Mutations in a minibinder against a Pleosporales SCP domain-containing protein

The target was an SCP domain-containing protein from Pleosporales.

Target sequence: MGMKTLAYDSKLESNAMDTVESSKGAMVHKLNEGTLGQVLAPGDANHFEHVFVGGWLCEMPSLPGLGDVCQRESKGWAYNGQTGHAEILTSKEYSKIGCALSTGIWCCDLA

Starting minibinder sequence: SSNREEILEKLRRILEKVKRGELRGSDSQNLEAALQTLKDSPHARAFAAEIEGGFKDSIYSLKLGRFLSKEEAIKKIEEVIKEVQ

A model of the two together, with the target as the first chain:
Amino acid sequence: MGMKTLAYDSKLESNAMDTVESSKGAMVHKLNEGTLGQVLAPGDANHFEHVFVGGWLCEMPSLPGLGDVCQRESKGWAYNGQTGHAEILTSKEYSKIGCALSTGIWCCDLA
Amino acid sequence: SSNREEILEKLRRILEKVKRGELRGSDSQNLEAALQTLKDSPHARAFAAEIEGGFKDSIYSLKLGRFLSKEEAIKKIEEVIKEVQ
């Protein structure tokens, strides 16, 4: 994506799982200890790339490394001028990521 | 509750960015997340229910149907910090 690769972190994955299990299907944030950023989106286990790329990164389709993937992956997403998810995922402040899915909601925690 | 000080520090950093006119979409997104985490704060719950994060430069108010002014955002964030600290 034009920046350093985020390292996968199991503690952040556990934080993400707690968030999506605690919300019981609602899109509600919960910043557990150690989490500095968090992104949420509806999705399912078979379509993580659609969520991660289409739902979050394609808020900013000009990001380095996306090429023209947003022409396909943005289908089904409404951005309304928001950039927050893409900015969190590409922020230089974070080096680690962990993700979880429960009850139709993907969550990724960053630190 | 064990991460209360982490959330307060995050709110204080976001507050400073608002004051300096340096708020980004990631900051307002992080503000929404921090507020939703503070379940025991009536001001945090009310503010969280009022806003939508992720827009750069400003915080959108669903209640008012417009972006908050700098002064409005500062006041709201300070109220939460004061209540929680």

All structures and binding outcomes described here were predicted computationally, not measured.

In round 1, Asn3Gly/Gln29Phe/Asn30Met/Phe55Ala gave a poorer predicted binder than its parent, the starting design, which was retained. In the parent, binder Asn3 hydrogen-bonded to the backbone of target Leu31, Gln29 to target His29, and Asn30 to target Tyr94, while Phe55 rested on target Gly81 and Gln82. The mutations removed those polar groups and the ring at 55. The variant could not be placed reliably, leaving the responsible change unknown.

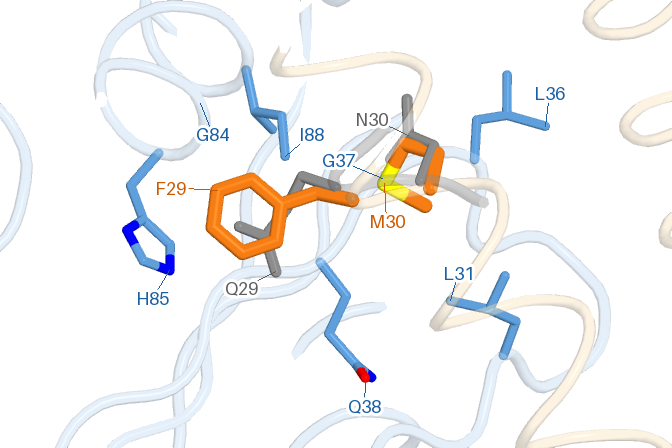
Gln29Phe/Asn30Met near target Leu31, His85 and Ile88, with old side chains gray, new ones orange and target residues blue. Here and below, any dashes link polar atoms that lie close in one sampled model; the description keeps to bonds found in a majority of the models.

In round 2, Arg24Glu/Ala33Glu came out far behind in the prediction, with no dependable binding mode. Binder Arg24 had formed a salt bridge with target Glu93, and Ala33 had sat against target His29 and Leu31. Reversing the charge at 24 may have caused repulsion, and a carboxylate at 33 may have been costly to bury beside a leucine.

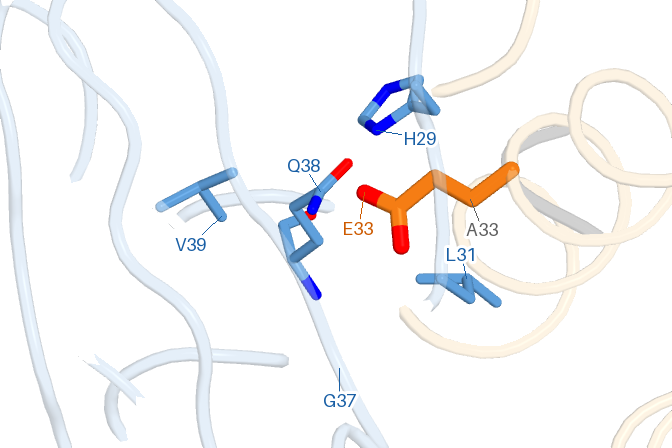
Ala33Glu superimposed on the parent pose, near target His29, Leu31 and Gln38.

The round 3 variant, Glu6Ile/Gly25Tyr/Asn30Ile/Phe55Leu, was expected to be a much weaker binder. It lacked the side chains that had hydrogen-bonded to the target's Gly34 backbone and Tyr94, and its placement was uncertain. The backbone of binder Gly25, in the second helix, had bonded to target Glu87, a close approach that tyrosine might have obstructed.

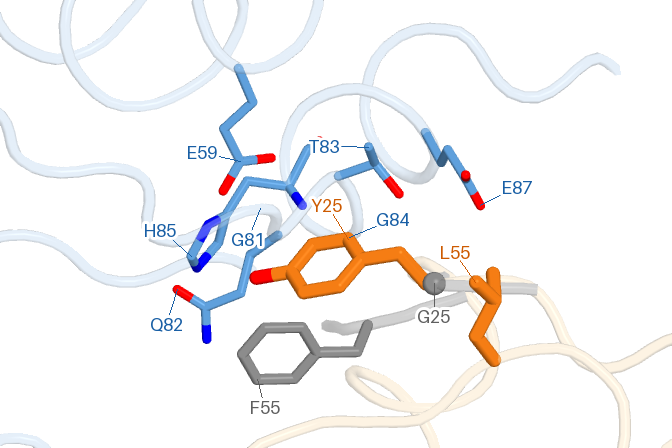
Gly25Tyr/Phe55Leu overlaid on the parent pose, with target Gly81, Gln82 and Glu87.

Round 4 introduced Ser26Phe/Asn30Leu and produced a far poorer predicted binder. Binder Ser26 had hydrogen-bonded to target Glu87 through both backbone and side chain, and lay against target Ile88. No reliable complex emerged. Crowding of the target helix by phenylalanine was one plausible cause, and leucine's inability to hydrogen-bond to target Tyr94 was another.

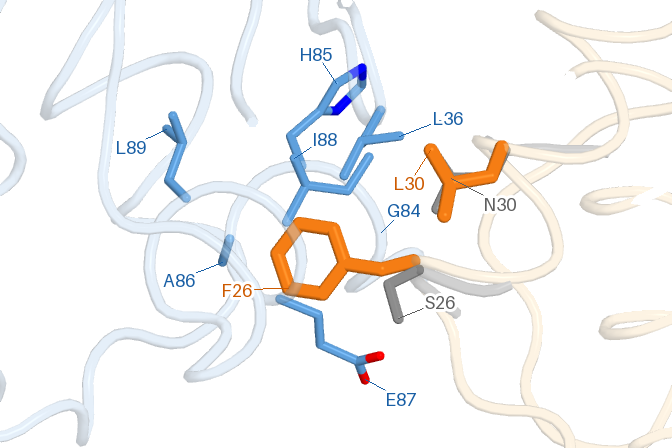
Ser26Phe/Asn30Leu placed on the parent pose, beside target Leu36, Glu87 and Ile88.

In round 5, Ile7Glu/Ser26Asn/Ala34Leu/Glu52Asp fell far behind in the prediction and had no trustworthy pose. Binder Ile7 had packed against target Leu31, which Ala34 only grazed, so the mutations brought charge and bulk to a hydrophobic contact. They also altered the reach of the side chains bonding to target Glu87 (binder position 26) and Gln82 (binder position 52). These effects could not be separated.

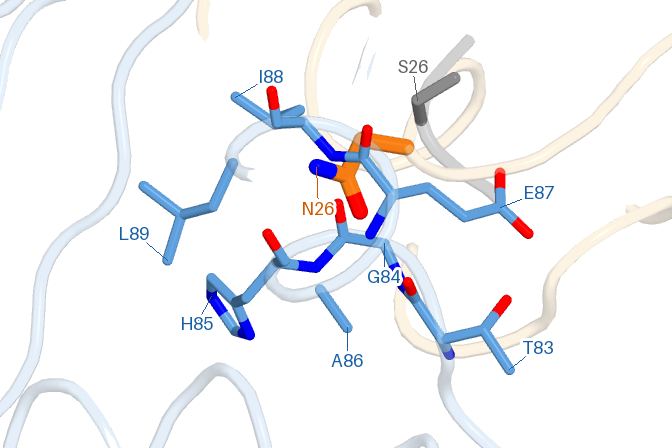
Ser26Asn superimposed on the parent pose, near target Gly84, Glu87 and Ile88.

Ser26Lys/Asn30Tyr, in round 6, was expected to bind much more weakly. Lysine might in principle have paired with target Glu87, the partner of binder Ser26, but no convincing arrangement was found. As in round 4, a longer residue at 26 came with loss of the amide that bonded to target Tyr94, and either could have been responsible.

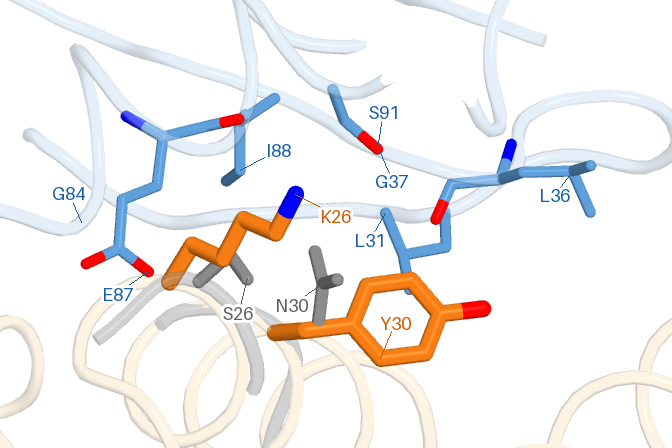
Ser26Lys/Asn30Tyr overlaid on the parent pose, with target Leu36, Glu87 and Ile88.

In round 7, Asn3Phe/Phe55Tyr came out about level in the prediction, and the parent was kept. Binder Phe3 traded a hydrogen bond to the target Leu31 backbone for packing along target Leu31, Asn32 and Glu33, perhaps an even exchange. Tyr55 covered target Gly81 and Gln82 as phenylalanine had. Binder Gln29 shifted its hydrogen bonding from target His29 to the backbones of target Gln38 and His85.

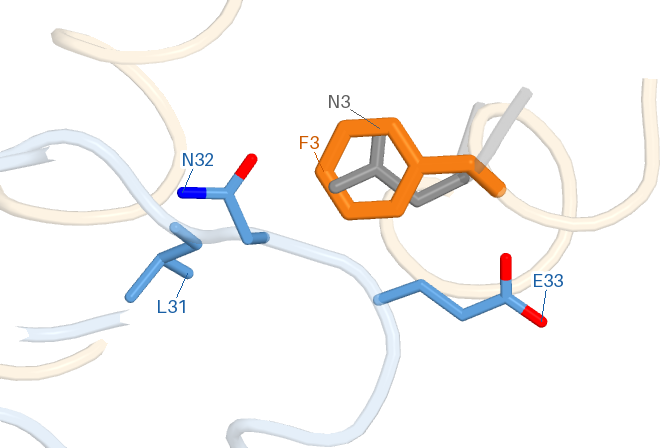
Asn3Phe beside target Leu31, Asn32 and Glu33.

Round 8 tested Glu6Tyr/Gln36Asn, a poorer predicted binder. Binder Tyr6 leaned on target Leu36, removing a like-charge pairing with target Glu33 but also the bond to the target Gly34 backbone. Binder Asn36 still touched target Val28 and His29 but no longer bonded to the His29 backbone, probably because it was shorter than glutamine. Binder Gln29 shifted as in round 7, Ser26 lost contact with target Ile88, and Asn30 lost its bond to target Tyr94.

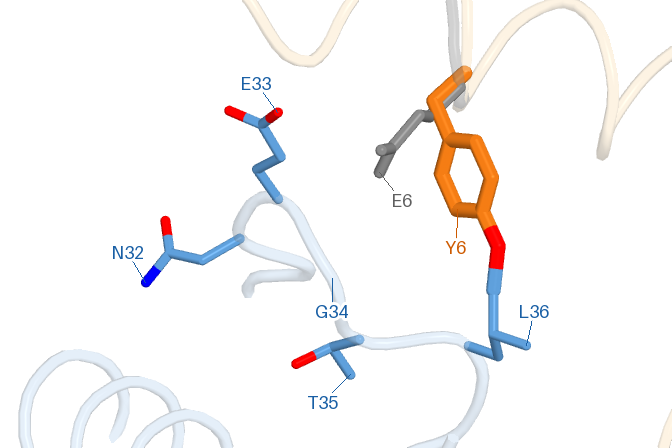
Glu6Tyr near target Glu33, Gly34 and Leu36.

In round 9, Asn3Glu/Ala33Leu came out far behind in the prediction, so the starting design remained the parent. The variant's position on the target was unresolved. Glu3 would have put negative charge near target Glu33, and leucine may not have fitted where binder Ala33 met target His29 and Leu31. A size limit at 33 would also agree with round 2.

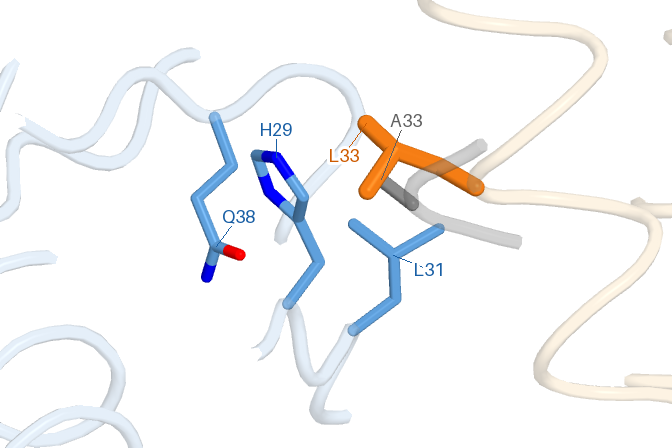
Ala33Leu with target His29, Leu31 and Gln38.

Round 10 introduced Glu6Arg/Phe55Lys, a better predicted binder that became the parent. Binder Arg6 lay against target Glu33 and hydrogen-bonded to the backbones of target Asn32 and Thr35. Lys55 kept contact with target Gln82 and added a bond to the target Asn80 backbone. Long cationic side chains suit exposed carbonyls, and arginine probably also relieved repulsion from Glu33, although neither mutation was tested alone. The contacts of binder Ser26, Gln29 and Asn30 changed just as in round 8, so those shifts were unlikely to explain the gain.

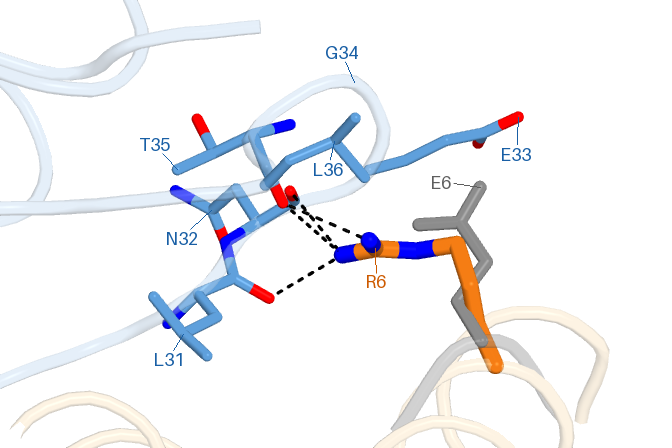
Glu6Arg alongside target Asn32, Glu33 and Thr35.

In round 11, Ser26Ala/Gln29Leu/Lys56Pro/Leu62Ile came out ahead in the prediction and was carried forward. Binder Ala26 kept the backbone bond and packing with target Glu87, suggesting that the serine hydroxyl was dispensable. Leu29 gave up glutamine's hydrogen bonds but stayed against target Gly84, His85 and Ile88, where a nonpolar side chain may have been easier to bury. Pro56, like lysine, only brushed target Gly81 and Thr83, though it may have stiffened the binder loop. Binder position 62 made no persistent target contact before or after.

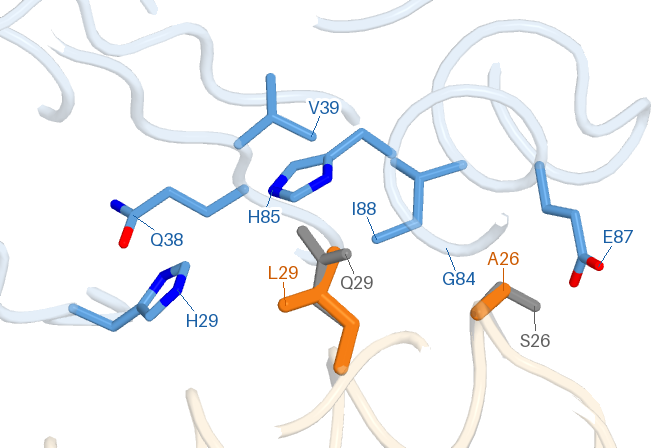
Gln29Leu/Ser26Ala near target Gly84, His85, Glu87 and Ile88.

The round 12 variant, Asn3Phe/Asn30Val/Glu52Gly/Gly54Asn, was expected to be a much weaker binder than the new parent and could not be docked with confidence. Binder Glu52 had hydrogen-bonded to target Gln82, and Gly54 had paired backbone to backbone with target Thr83 and Gly84, possibly in a conformation that favored glycine. Disruption of this loop was plausible, since Phe3 had been tolerated in round 7 and binder Asn30 now made only marginal contact, but no mutation was isolated.

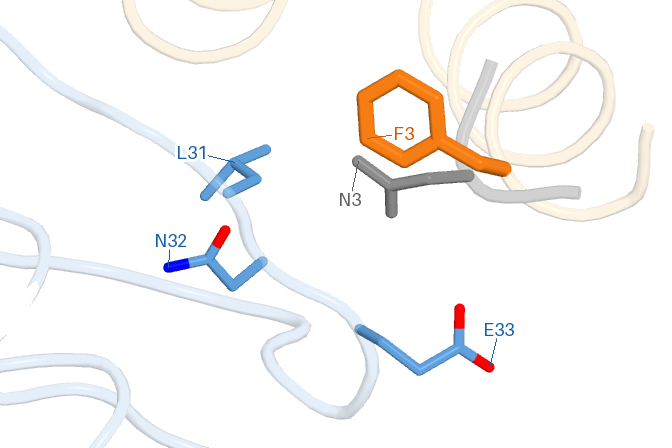
Asn3Phe with target Leu31, Asn32 and Glu33.

In round 13, Leu29Ile/Lys55Gly gave a far poorer predicted binder. Binder Ile29 touched the same target residues as leucine, whereas Gly55 lost lysine's hold on target Asn80 and Gln82. Hydrogen bonds from binder Glu52, Gly54 and Asn3 to target Gln82, Gly84 and Glu33, respectively, also disappeared, while binder Glu32 gained contact with target His29. The pattern suggested a loosened loop, without excluding a cost from isoleucine in the helix.

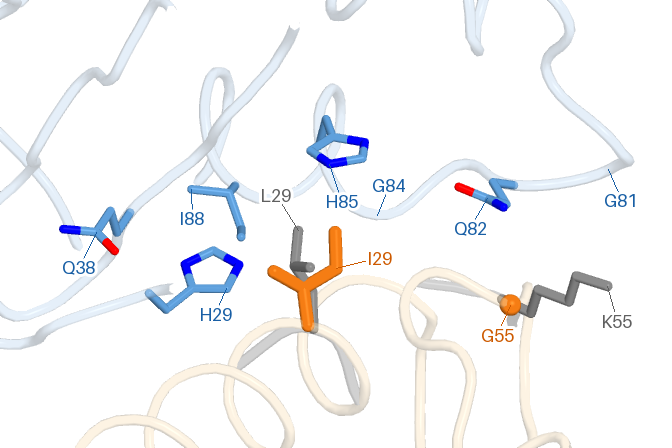
Leu29Ile/Lys55Gly near target Gln82, Gly84, His85 and Ile88.

Gly53Gln/Pro56Thr, in round 14, finished far behind in the prediction. The backbone of binder Gly53 had bonded to target Gln82, but Gln53 merely grazed target Met27, and Thr56 touched the target only lightly. Binder Glu52 lost its bond to target Gln82, Lys55 its packing there, and Gly54 its bond to target Gly84. Binder Lys39 also came near the like-charged target Lys30. The glycine, the proline or both probably helped shape the loop.

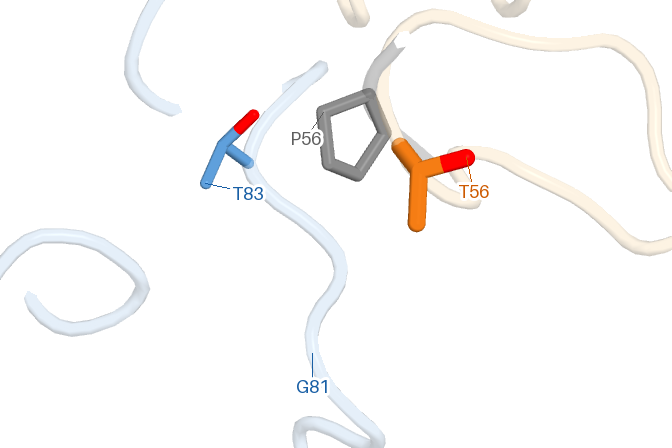
Pro56Thr beside target Gly81 and Thr83.

Round 15 tested Lys10Met/Val84Ala, which was expected to be a stronger binder and became the parent. Binder Met10 gave up lysine's bond to the target Leu36 backbone but stayed against target Leu31, a natural partner for a flexible nonpolar side chain. Binder Asn30 regained its bond to target Tyr94. Position 84, in the binder's fourth helix, had no lasting target contact, making Met10 the likelier contributor, though an indirect effect of Ala84 remained possible.

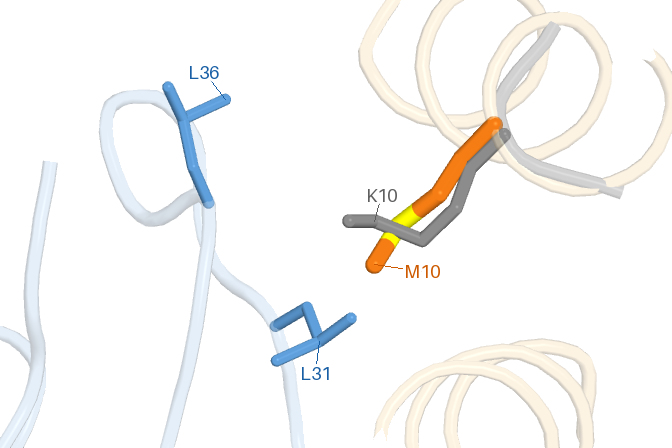
Lys10Met with target Leu31 and Leu36.

In round 16, Ala26Trp/Leu29Tyr was a far poorer predicted binder. Binder Trp26 kept the backbone bond to target Glu87 and spread onto target Ile88, Ser91 and Glu93. Tyr29 hydrogen-bonded to target His29, His85 and the Leu40 backbone, and the binder Gly53 backbone bonded to target Gln82. These added contacts did not explain the result, although accommodating the large rings may have introduced strain.

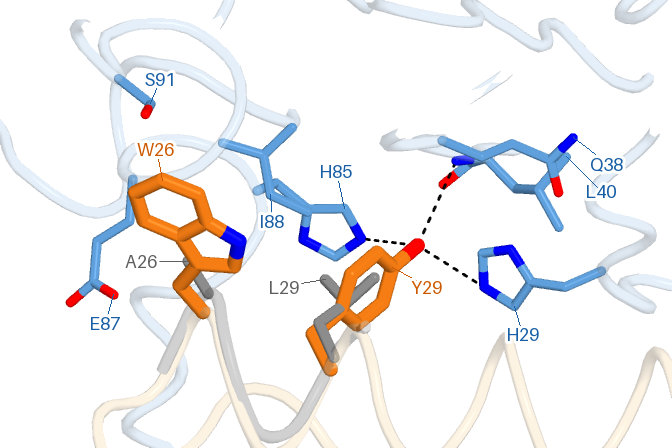
Leu29Tyr/Ala26Trp among target His29, Leu40, His85, Glu87 and Ile88.

In round 17, Met10Ile/Arg24Tyr/Gly25Trp/Thr37Ile came out far behind in the prediction, with no reliable complex. Binder Met10 and Thr37 had both packed against target Leu31, and isoleucine could not reproduce the threonine's hydrogen bond to that residue's backbone. Binder Arg24 had by then been only peripheral. Tryptophan at 25 may have blocked the backbone's approach to target Glu87, as suggested for tyrosine in round 3.

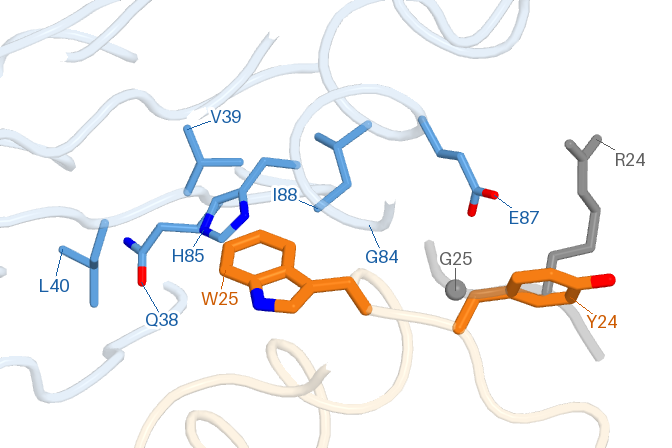
Gly25Trp/Arg24Tyr near target Gly84, His85, Glu87 and Ile88.

The best design was that of round 15, a far better predicted binder than the starting design. It carried Glu6Arg/Lys10Met/Ser26Ala/Gln29Leu/Phe55Lys/Lys56Pro/Leu62Ile/Val84Ala.

Final sequence: SSNRERILEMLRRILEKVKRGELRGADSLNLEAALQTLKDSPHARAFAAEIEGGKPDSIYSIKLGRFLSKEEAIKKIEEVIKEAQ

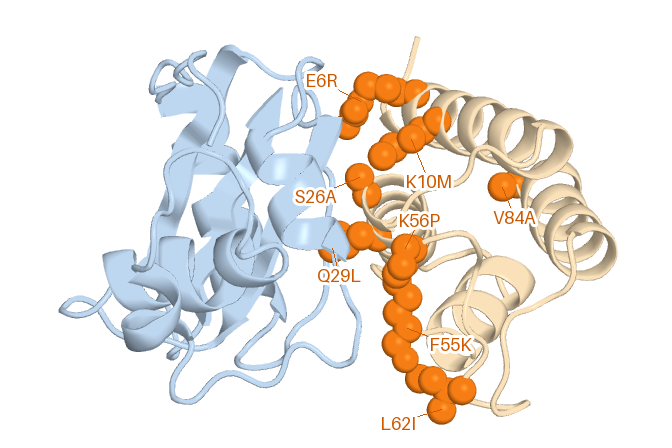
The final complex, with the target pale blue, the binder pale orange and side chains that differ from the start as orange spheres.

Overall, the predictions favored a binder that surrounded target Leu31 with nonpolar groups and hydrogen-bonded to the backbone of its loop. Binder Ile7, Met10, a small Ala33 and Thr37 supplied the packing. Asn3, Arg6, Gln36 and Thr37 supplied the hydrogen bonds, with a positive charge at 6 apparently suiting the nearby target Glu33. At the target helix bearing Gly84, His85, Glu87 and Ile88, the predictions favored small residues at binder positions 25 and 26, whose backbones bonded to Glu87, and leucine at 29. They also favored keeping binder Asn30, facing target Tyr94, since every variant that replaced it fell behind. Along target Asn80 to Gly84, the preferred binder loop had Glu52 and Lys55 as hydrogen-bonding side chains, glycines at 53 and 54, and proline at 56.

The predictions disfavored variants with bulky residues at binder positions 25, 26 or 33, aromatic rings at 29, new acidic groups near target Leu31 and Glu33, a shortened side chain at 36, no side chain at 55, or replacement of the glycines at 53 and 54. Because mutations were always tested in combination, each of these single-position preferences remained an inference.